Designing an antibody Fv against pyocin activator protein PrtN

The target is pyocin activator protein PrtN from Snodgrassella alvi, possibly one domain of it: MKKYDYKPAIPLNVVIEDWFPDLTFATAKKKAAKQQLPFPVFKIRPSNKAPYMVRILDLANTLKRTSDVAVEDWTSMHI

The starting Fv, numbered sequentially along each chain: VH: EVQLVQSGAEVKKPGESLKISCKGSGYTSKHDGIGWVRQMPGKGLEWMGIINPGSSRTRYSPSFQGQVTISADKSITTAYLQWSSLKASDTAMYYCARLGLLRILDYWGQGTLVTVSS VL: DIVMTQTPLSSPVTLGQPASISCRSSQSLELVPGFDLLSWLQQRPGQPPRLLIYDVSNRASGVPDRFSGSGAGTDFTLKISRVEAEDVGVYYCMQNLQLPLTFGGGTKVEIK

The two are predicted to dock like this:
């Protein structure tokens, strides 16, 4: 996919900037650590300091699911 | 039933300031943005920018960066579009629209006609 | 910026006959294979735009099935299988892959 230079995974900060502008990156990192994001994240290496990454296919699946149903599931976790 | 209700039509002179509003109701997601779209008389649609009211983050189209200010009131779901000094070329219909997670403009306000003439 | 180009500018159509509108993007709108971020809007005379189709081919709620979308990559099509009087208006494609959001120039559908 050309938008991300055909990379299979991209850093969480890029995902948040592009698709989730309601979140700050600091908040997104806290949610990632608690598994509270609507998509899976992983680290390239087993280190607390390693950046969170998102597989493009997981991002696309999350976005497809959201466009086909109300966005309520992930946004309503704090209601 | 998402609704976006915009403030009424405006007739202004060049150099005057203006702030128009878009009040949303019925939507349930703080991740939804409010975008502004200009339609000049007899012309197509132009995206001006977006604000996410919950975070107050804005993103402007390069064509409108520095030309307008987009803002929101965090206590209610109202977004604003404002000019510090109107030009005759600002005469247009201005729409607000909801942007969902995919930036799909799925619900539109009724429009605010702004007429700027000497 | 992704440039969106629509053809034709005007599509006069006899009632009950099909209409076809083309939209081309200056770069691929594909996020992943099978997922292109292209929408179609309808603007009836004197009304705000409304969403017709999202993600190339998904009809928005309440949109009749005579409207269909297709395409991938840089080439997309909106079809109206049998034009009705209420379908008069201007149709816009829009890409939602990246900011700034960009629209096609519009295609006027009218009854001849």

All structures and binding effects described here are computational predictions, and none comes from an experiment.

Trial 1. Heavy Arg57Phe + light Gly34Leu is expected to reduce affinity relative to the parent sequence, meaning the best design so far, here the starting Fv. Heavy Arg57 hydrogen bonds to the backbone of target Leu23, and light Gly34 only grazes target Lys64. The variant cannot be placed reliably on the target, so its contacts are unknown. A phenylalanine side chain cannot donate that hydrogen bond, although replacing a flexible glycine may also strain the light-chain loop.

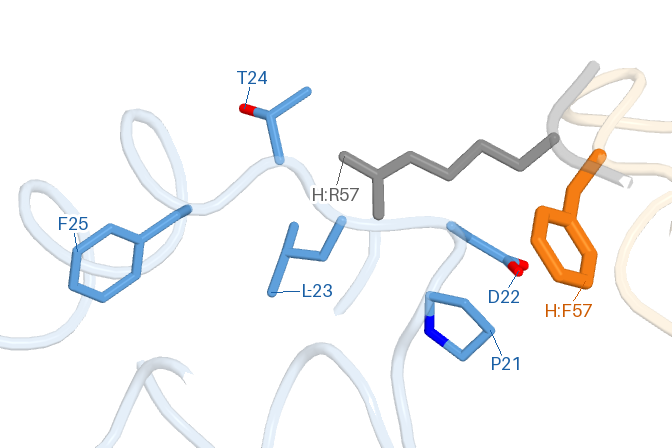
Heavy Arg57Phe, with the old side chain in gray, the new one in orange and target residues Pro21 to Phe25 in blue. These views use one predicted model apiece and draw its polar contacts as dashes; the text goes by what most predictions agree on, which may be fewer bonds.

Trial 2. With heavy His31Phe + light Leu31Tyr, affinity is expected to fall. Heavy His31 hydrogen bonds to target Asp22 and touches target Thr75, while light Leu31 rests against target Met1 and Ala60. No dependable model of the new complex emerges. Either the loss of histidine's polar ring or the bulk of tyrosine could be responsible.

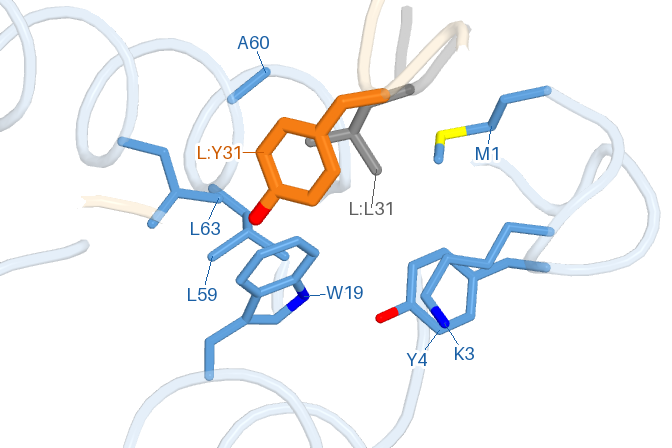
Light Leu31Tyr, overlaid on the parent pose, near target Met1, Trp19 and Ala60.

Trial 3. Heavy His31Phe + heavy Asn52Asp is expected to reduce affinity. In the parent sequence these residues meet adjacent positions of a target loop, Asp22 and Pro21 respectively. The variant's placement is uncertain, but a new negative charge near target Asp22 could plausibly be repelled. That effect cannot be separated from the loss of histidine.

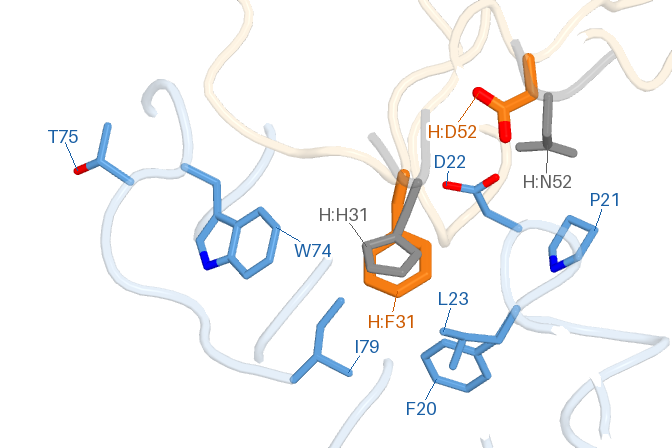
Heavy His31Phe + heavy Asn52Asp beside target Pro21, Asp22 and Thr75.

Trial 4. Heavy Leu101Tyr + light Phe35Tyr is expected to leave affinity about the same. Heavy Tyr101 keeps leucine's contacts with target Phe20 and Thr66 but loses target Leu63. Light Tyr35 covers target Ala60, Leu63 and Lys64 as phenylalanine does, and light Tyr54 picks up target Val71. Much of the packing survives, which may explain the even result. The parent sequence stays as it is.

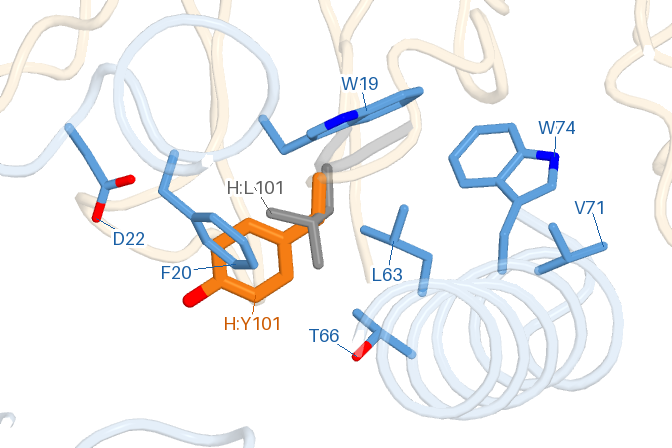
Heavy Leu101Tyr among target Phe20, Leu63 and Thr66.

Trial 5. For heavy Ser29Phe + light Leu31Tyr, the prediction is reduced affinity. Heavy Ser29 originally touches target Thr75, and light Leu31 touches target Met1 and Ala60; the new contacts cannot be assigned. Light Tyr31 also appears in trial 2, suggesting that its rigid ring fits poorly, but in both cases another change accompanies it.

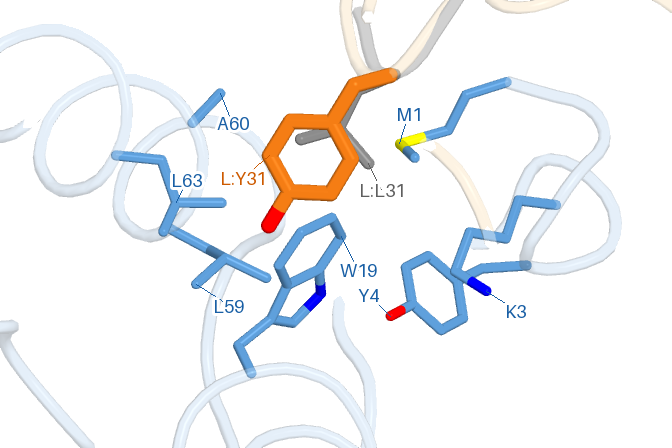
Light Leu31Tyr, superimposed on the parent pose, with target Met1, Tyr4, Trp19 and Ala60.

Trial 6. Light Asp55Lys is expected to enhance affinity. In CDR-L2, the aspartate hydrogen bonds to target Ser67 but lies close to another negative charge, target Asp68. Lysine retains a hydrogen bond to that serine and forms a salt bridge with target Asp68. Turning repulsion into attraction probably outweighs the contact that light Tyr54 loses with target Ser67. The change enters the parent sequence.

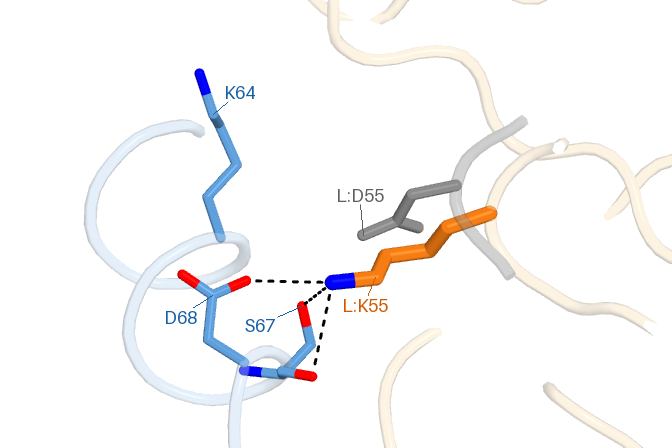
Light Asp55Lys facing target Lys64, Ser67 and Asp68.

Trial 7. Light Leu31Ala is expected to reduce affinity. In the model of the updated parent sequence, this CDR-L1 leucine sits against target Tyr4, Trp19 and Ala60. The alanine variant has no trustworthy pose, but its methyl group is probably too short to span these hydrophobic surfaces. Because the change is made alone, the loss can be assigned to this position.

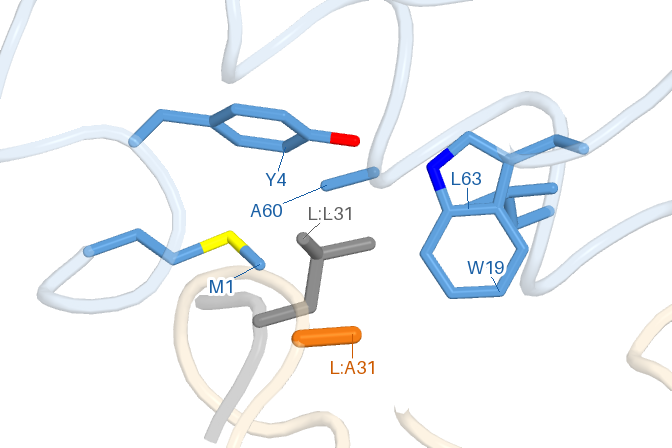
Light Leu31Ala near target Tyr4, Trp19 and Ala60.

Trial 8. Combining heavy Asn52Val + heavy Leu102Tyr lowers the expected affinity. Heavy Asn52 contacts target Pro21, and heavy Leu102 in CDR-H3 lies against target Trp19, Leu63 and Ser67. The new arrangement is unresolved. Tyrosine may crowd the space that leucine fills, or the branched, nonpolar valine may suit the target loop poorly.

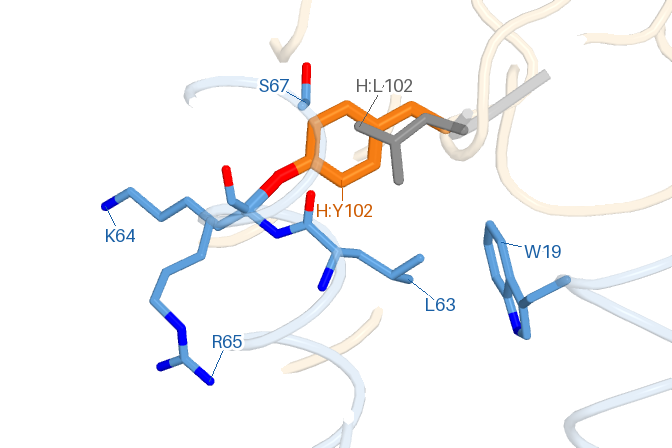
Heavy Leu102Tyr with target Trp19, Leu63 and Ser67.

Trial 9. After heavy Tyr27Arg, predicted affinity is essentially unchanged. Neither side chain at this CDR-H1 position makes a persistent contact with the target, which probably explains why such different chemistry matters so little. The change is not carried forward.

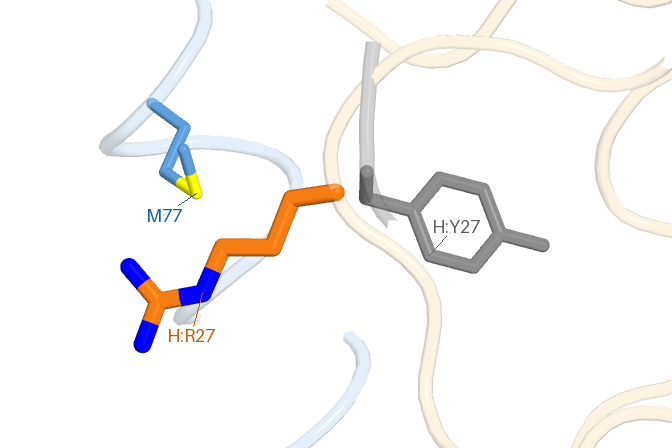
Heavy Tyr27Arg and target Met77, with the parent binder overlaid on the new pose.

Trial 10. Heavy Arg103Lys + light Leu31Met is expected to enhance affinity greatly. Heavy Lys103 preserves arginine's hydrogen bond to the backbone of target Asp18 and its packing against target Trp19, without the close approach to positively charged target Lys3. Light Met31 gives up target Tyr4, keeps target Trp19 and Ala60, and adds target Met1, Leu59 and Leu63. Meanwhile, light Leu97 trades target Lys3 for target Met1. Less repulsion and a flexible side chain that follows the hydrophobic surface could both contribute, in unknown shares. Both changes join the parent sequence.

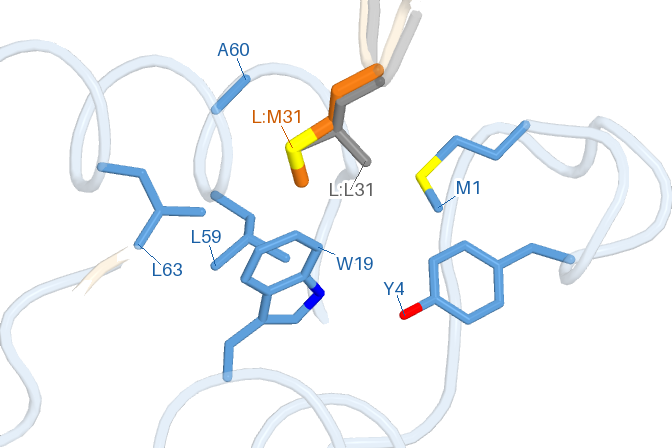
Light Leu31Met among target Met1, Trp19, Leu59, Ala60 and Leu63.

Trial 11. Heavy Ser55Gly + light Tyr54Trp is expected to reduce affinity. Heavy Ser55 hydrogen bonds to the backbone of target Pro21 and touches target Asp22, whereas glycine makes no lasting contact. Light Trp54, a framework residue, reaches target Ser67 and Val71, which the tyrosine does not steadily touch in this parent sequence. Heavy Tyr27 also gains target Met77, while light Lys55 loses its packing on target Ser67. The added contacts apparently fail to repay what is lost.

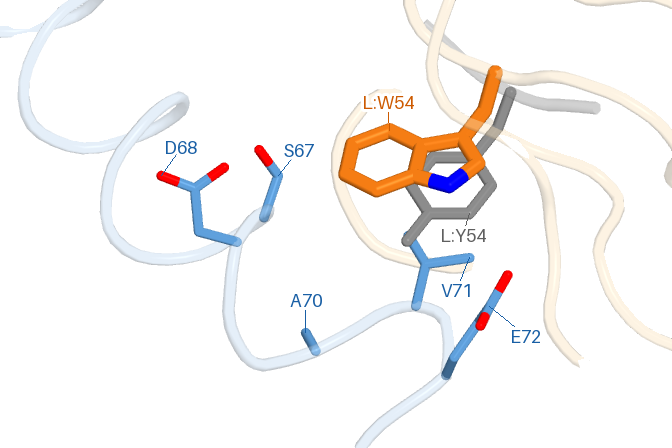
Light Tyr54Trp beside target Ser67, Asp68 and Val71.

Trial 12. With heavy His31Phe + heavy Asn52Ser, affinity is expected to rise. Heavy Phe31 only brushes target Asp22, against which histidine packs, but heavy Ser52 contacts both target Pro21 and Asp22, where asparagine meets only the proline. Heavy Gly54 gains a backbone hydrogen bond to target Asp22, heavy Asp32 reaches target Pro21, and heavy Ser55 reaches target Thr24, although heavy Leu101 leaves target Leu63. The small serine may let CDR-H2 settle closer to the target loop. Heavy Phe31 also occurs in trials 2 and 3, so those losses need not have been its doing. Neither change is tested alone, and both pass into the parent sequence.

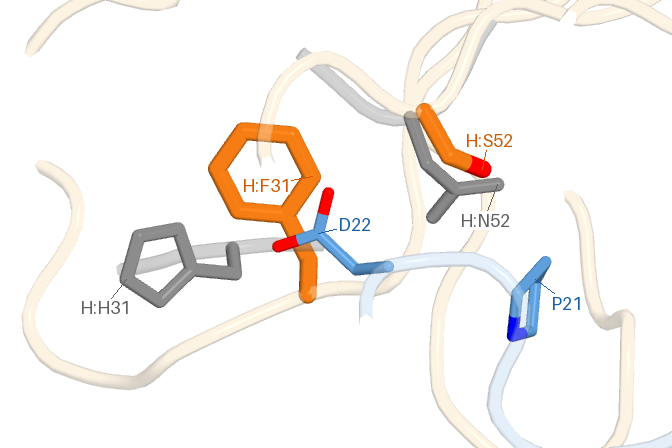
Heavy His31Phe + heavy Asn52Ser next to target Pro21 and Asp22.

Trial 13. Light Val32Trp + light Leu97Met is expected to reduce affinity sharply. Light Val32 lies on target Leu57 and Ala60, while tryptophan meets target Met1, Ala60 and Lys64. Light position 97 moves from target Met1 to Lys3, and the binder shifts as a whole. Among other rearrangements, heavy Arg57 gains a salt bridge to target Glu17 but stops packing on target Pro21, and heavy Leu102 takes up contact with target Trp19 as heavy Lys103 loses it. The large indole may displace an interface that already fits, though methionine could contribute.

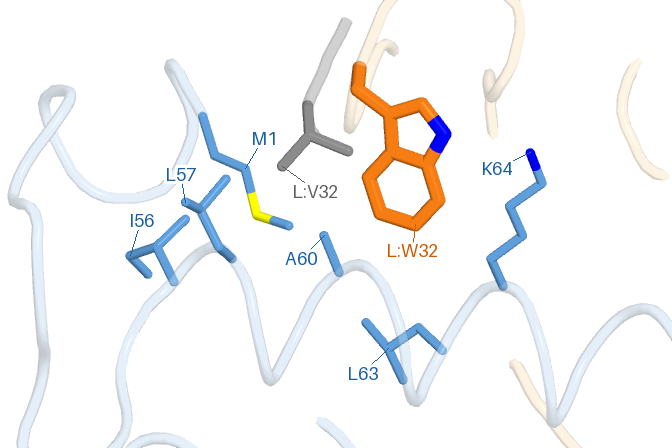
Light Val32Trp with target Met1, Leu57, Ala60 and Lys64.

Trial 14. Heavy Arg57Asn + light Phe35Tyr brings a large drop in expected affinity. Heavy Arg57 hydrogen bonds to the backbone of target Pro21 and Leu23, and light Phe35 covers target Ala60, Leu63 and Lys64. The variant cannot be positioned with confidence. Since light Tyr35 appears tolerated in trial 4, the likelier cause is asparagine, which may be too short to reach the target backbone.

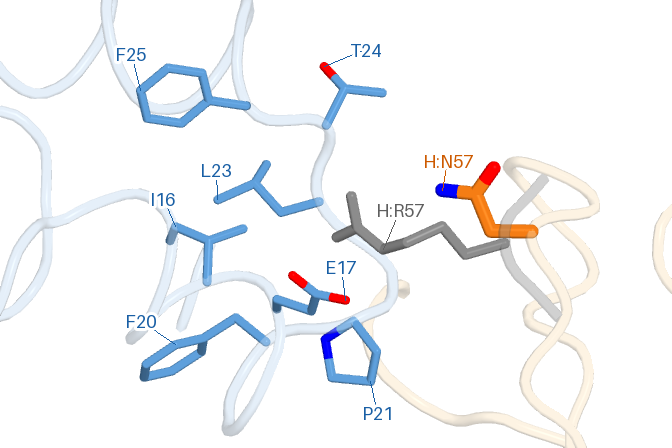
Heavy Arg57Asn, laid onto the parent pose, near target Glu17, Pro21 and Leu23.

Trial 15. Heavy Ser55Asn + light Phe35Val is expected to reduce affinity substantially. Heavy Asn55 keeps the hydrogen bond to the backbone of target Pro21, but loses serine's backbone bond with target Asp22 and its packing on target Asp22 and Thr24. Light Val35 retains target Leu63 and Lys64 but misses target Ala60. The binder shifts, drawing heavy Asp32 and Ser52 off the target loop, while heavy Leu101 gains target Phe20 and light Pro33 gains target Met1 and Ile56. Extra bulk at the loop and less coverage of the helix may both hurt.

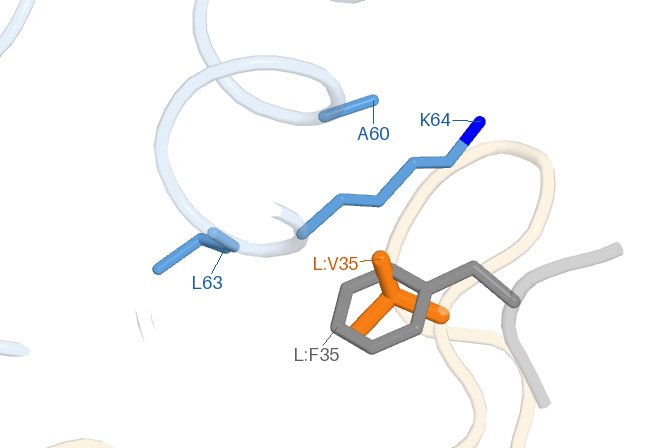
Light Phe35Val beside target Ala60, Leu63 and Lys64.

Trial 16. For heavy Ser55Asp + light Asn96Asp, much lower affinity is expected. Heavy Ser55 fits closely against target Pro21, Asp22 and Thr24, whereas light Asn96 scarcely reaches target Trp19. No reliable pose is available for the variant. A carboxylate at heavy position 55 would face both a backbone carbonyl and acidic target Asp22, a plausible penalty, although the new light-chain charge may also matter.

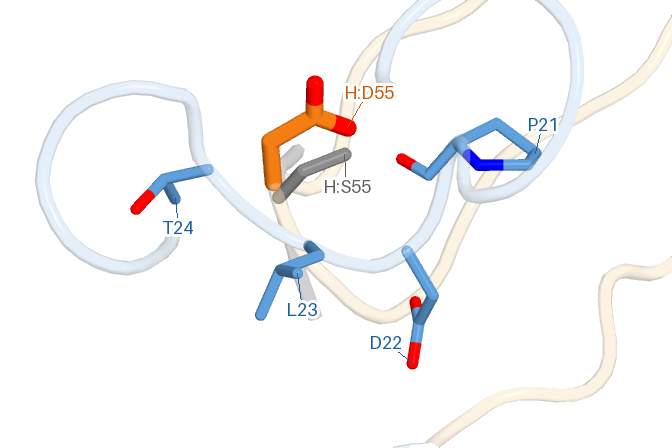
Heavy Ser55Asp, overlaid on the parent pose, with target Pro21 to Thr24.

Trial 17. Light Met31Val + light Gln98Tyr is expected to reduce affinity greatly. Valine keeps target Met1 and Ala60 but loses methionine's contacts with target Trp19, Leu59 and Leu63. Light Tyr98 touches target Lys3, as glutamine does. Elsewhere, heavy Lys103 loses target Trp19 and light Val32 loses target Leu57. Light Leu97 gains target Lys3 and Trp19, and heavy Arg59 is no longer near the like charge of target Lys3, but these gains seem too small to offset an underfilled hydrophobic patch.

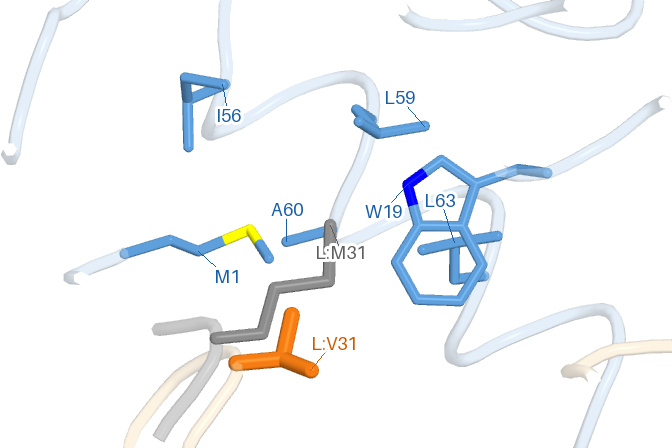
Light Met31Val among target Met1, Trp19, Leu59, Ala60 and Leu63.

Trial 18. With heavy Leu101Ser + light Met31Glu, affinity is expected to fall steeply. Heavy Leu101 rests on target Thr66 and Trp74, and light Met31 occupies the patch around target Trp19, Leu59 and Leu63. The variant's contacts remain uncertain. Both changes replace hydrophobic side chains with polar ones, and burying glutamate's charge would probably be especially costly.

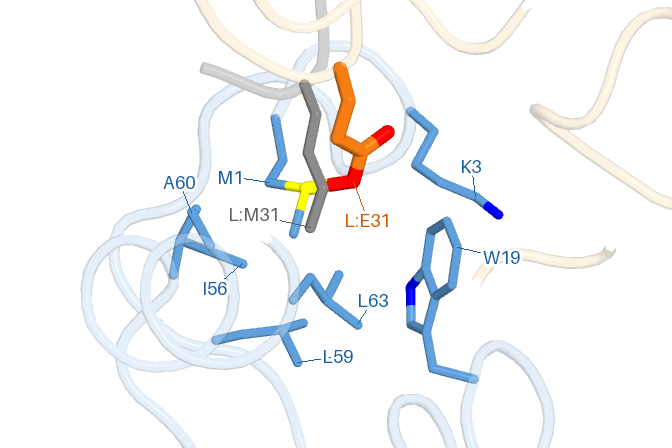
Light Met31Glu near target Met1, Trp19, Leu59 and Leu63.

The best design overall is the parent sequence established in trial 12, carrying heavy His31Phe + heavy Asn52Ser + heavy Arg103Lys + light Leu31Met + light Asp55Lys. Its predicted affinity is far higher than that of the starting Fv, and its interface is modelled with moderate confidence.

Its sequence is: VH: EVQLVQSGAEVKKPGESLKISCKGSGYTSKFDGIGWVRQMPGKGLEWMGIISPGSSRTRYSPSFQGQVTISADKSITTAYLQWSSLKASDTAMYYCARLGLLKILDYWGQGTLVTVSS VL: DIVMTQTPLSSPVTLGQPASISCRSSQSLEMVPGFDLLSWLQQRPGQPPRLLIYKVSNRASGVPDRFSGSGAGTDFTLKISRVEAEDVGVYYCMQNLQLPLTFGGGTKVEIK

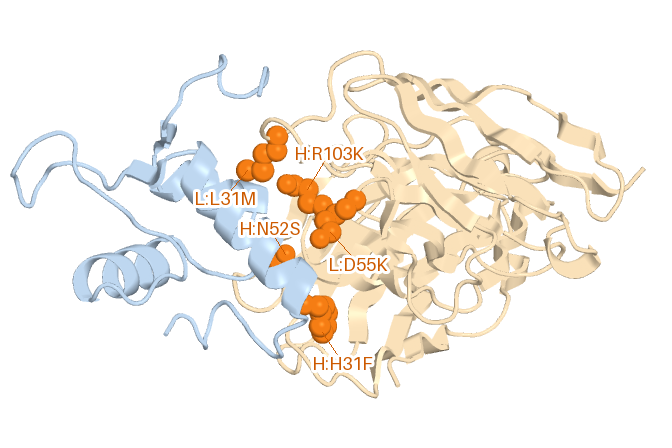
The whole final complex, with the target in pale blue, the binder in pale orange and the side chains that differ from the start as orange spheres.

Against this target, the predictions favor a long, flexible, hydrophobic side chain at light position 31, where methionine reaches target Met1, Trp19, Leu59, Ala60 and Leu63. Around it, they favor compact light Val32, an aromatic ring at light position 35, and hydrophobic bulk at heavy positions 101 and 102. Charge should match the local surface. Light Lys55 pairs with target Asp68, the one improvement isolated by a single change, and heavy Lys103 bonds to the backbone of target Asp18 while staying clear of target Lys3.

At the target loop from Pro21 to Thr24, the predictions favor small polar side chains, serine at heavy positions 52 and 55, alongside the long hydrogen bond donor heavy Arg57. They disfavor short, aromatic or charged residues at light position 31, a bulky ring at light position 32, acidic residues near target Asp22 or Asp68, and replacement of heavy Ser55 or Arg57. Most of these preferences are inferred from paired changes, so they are less certain for any single position.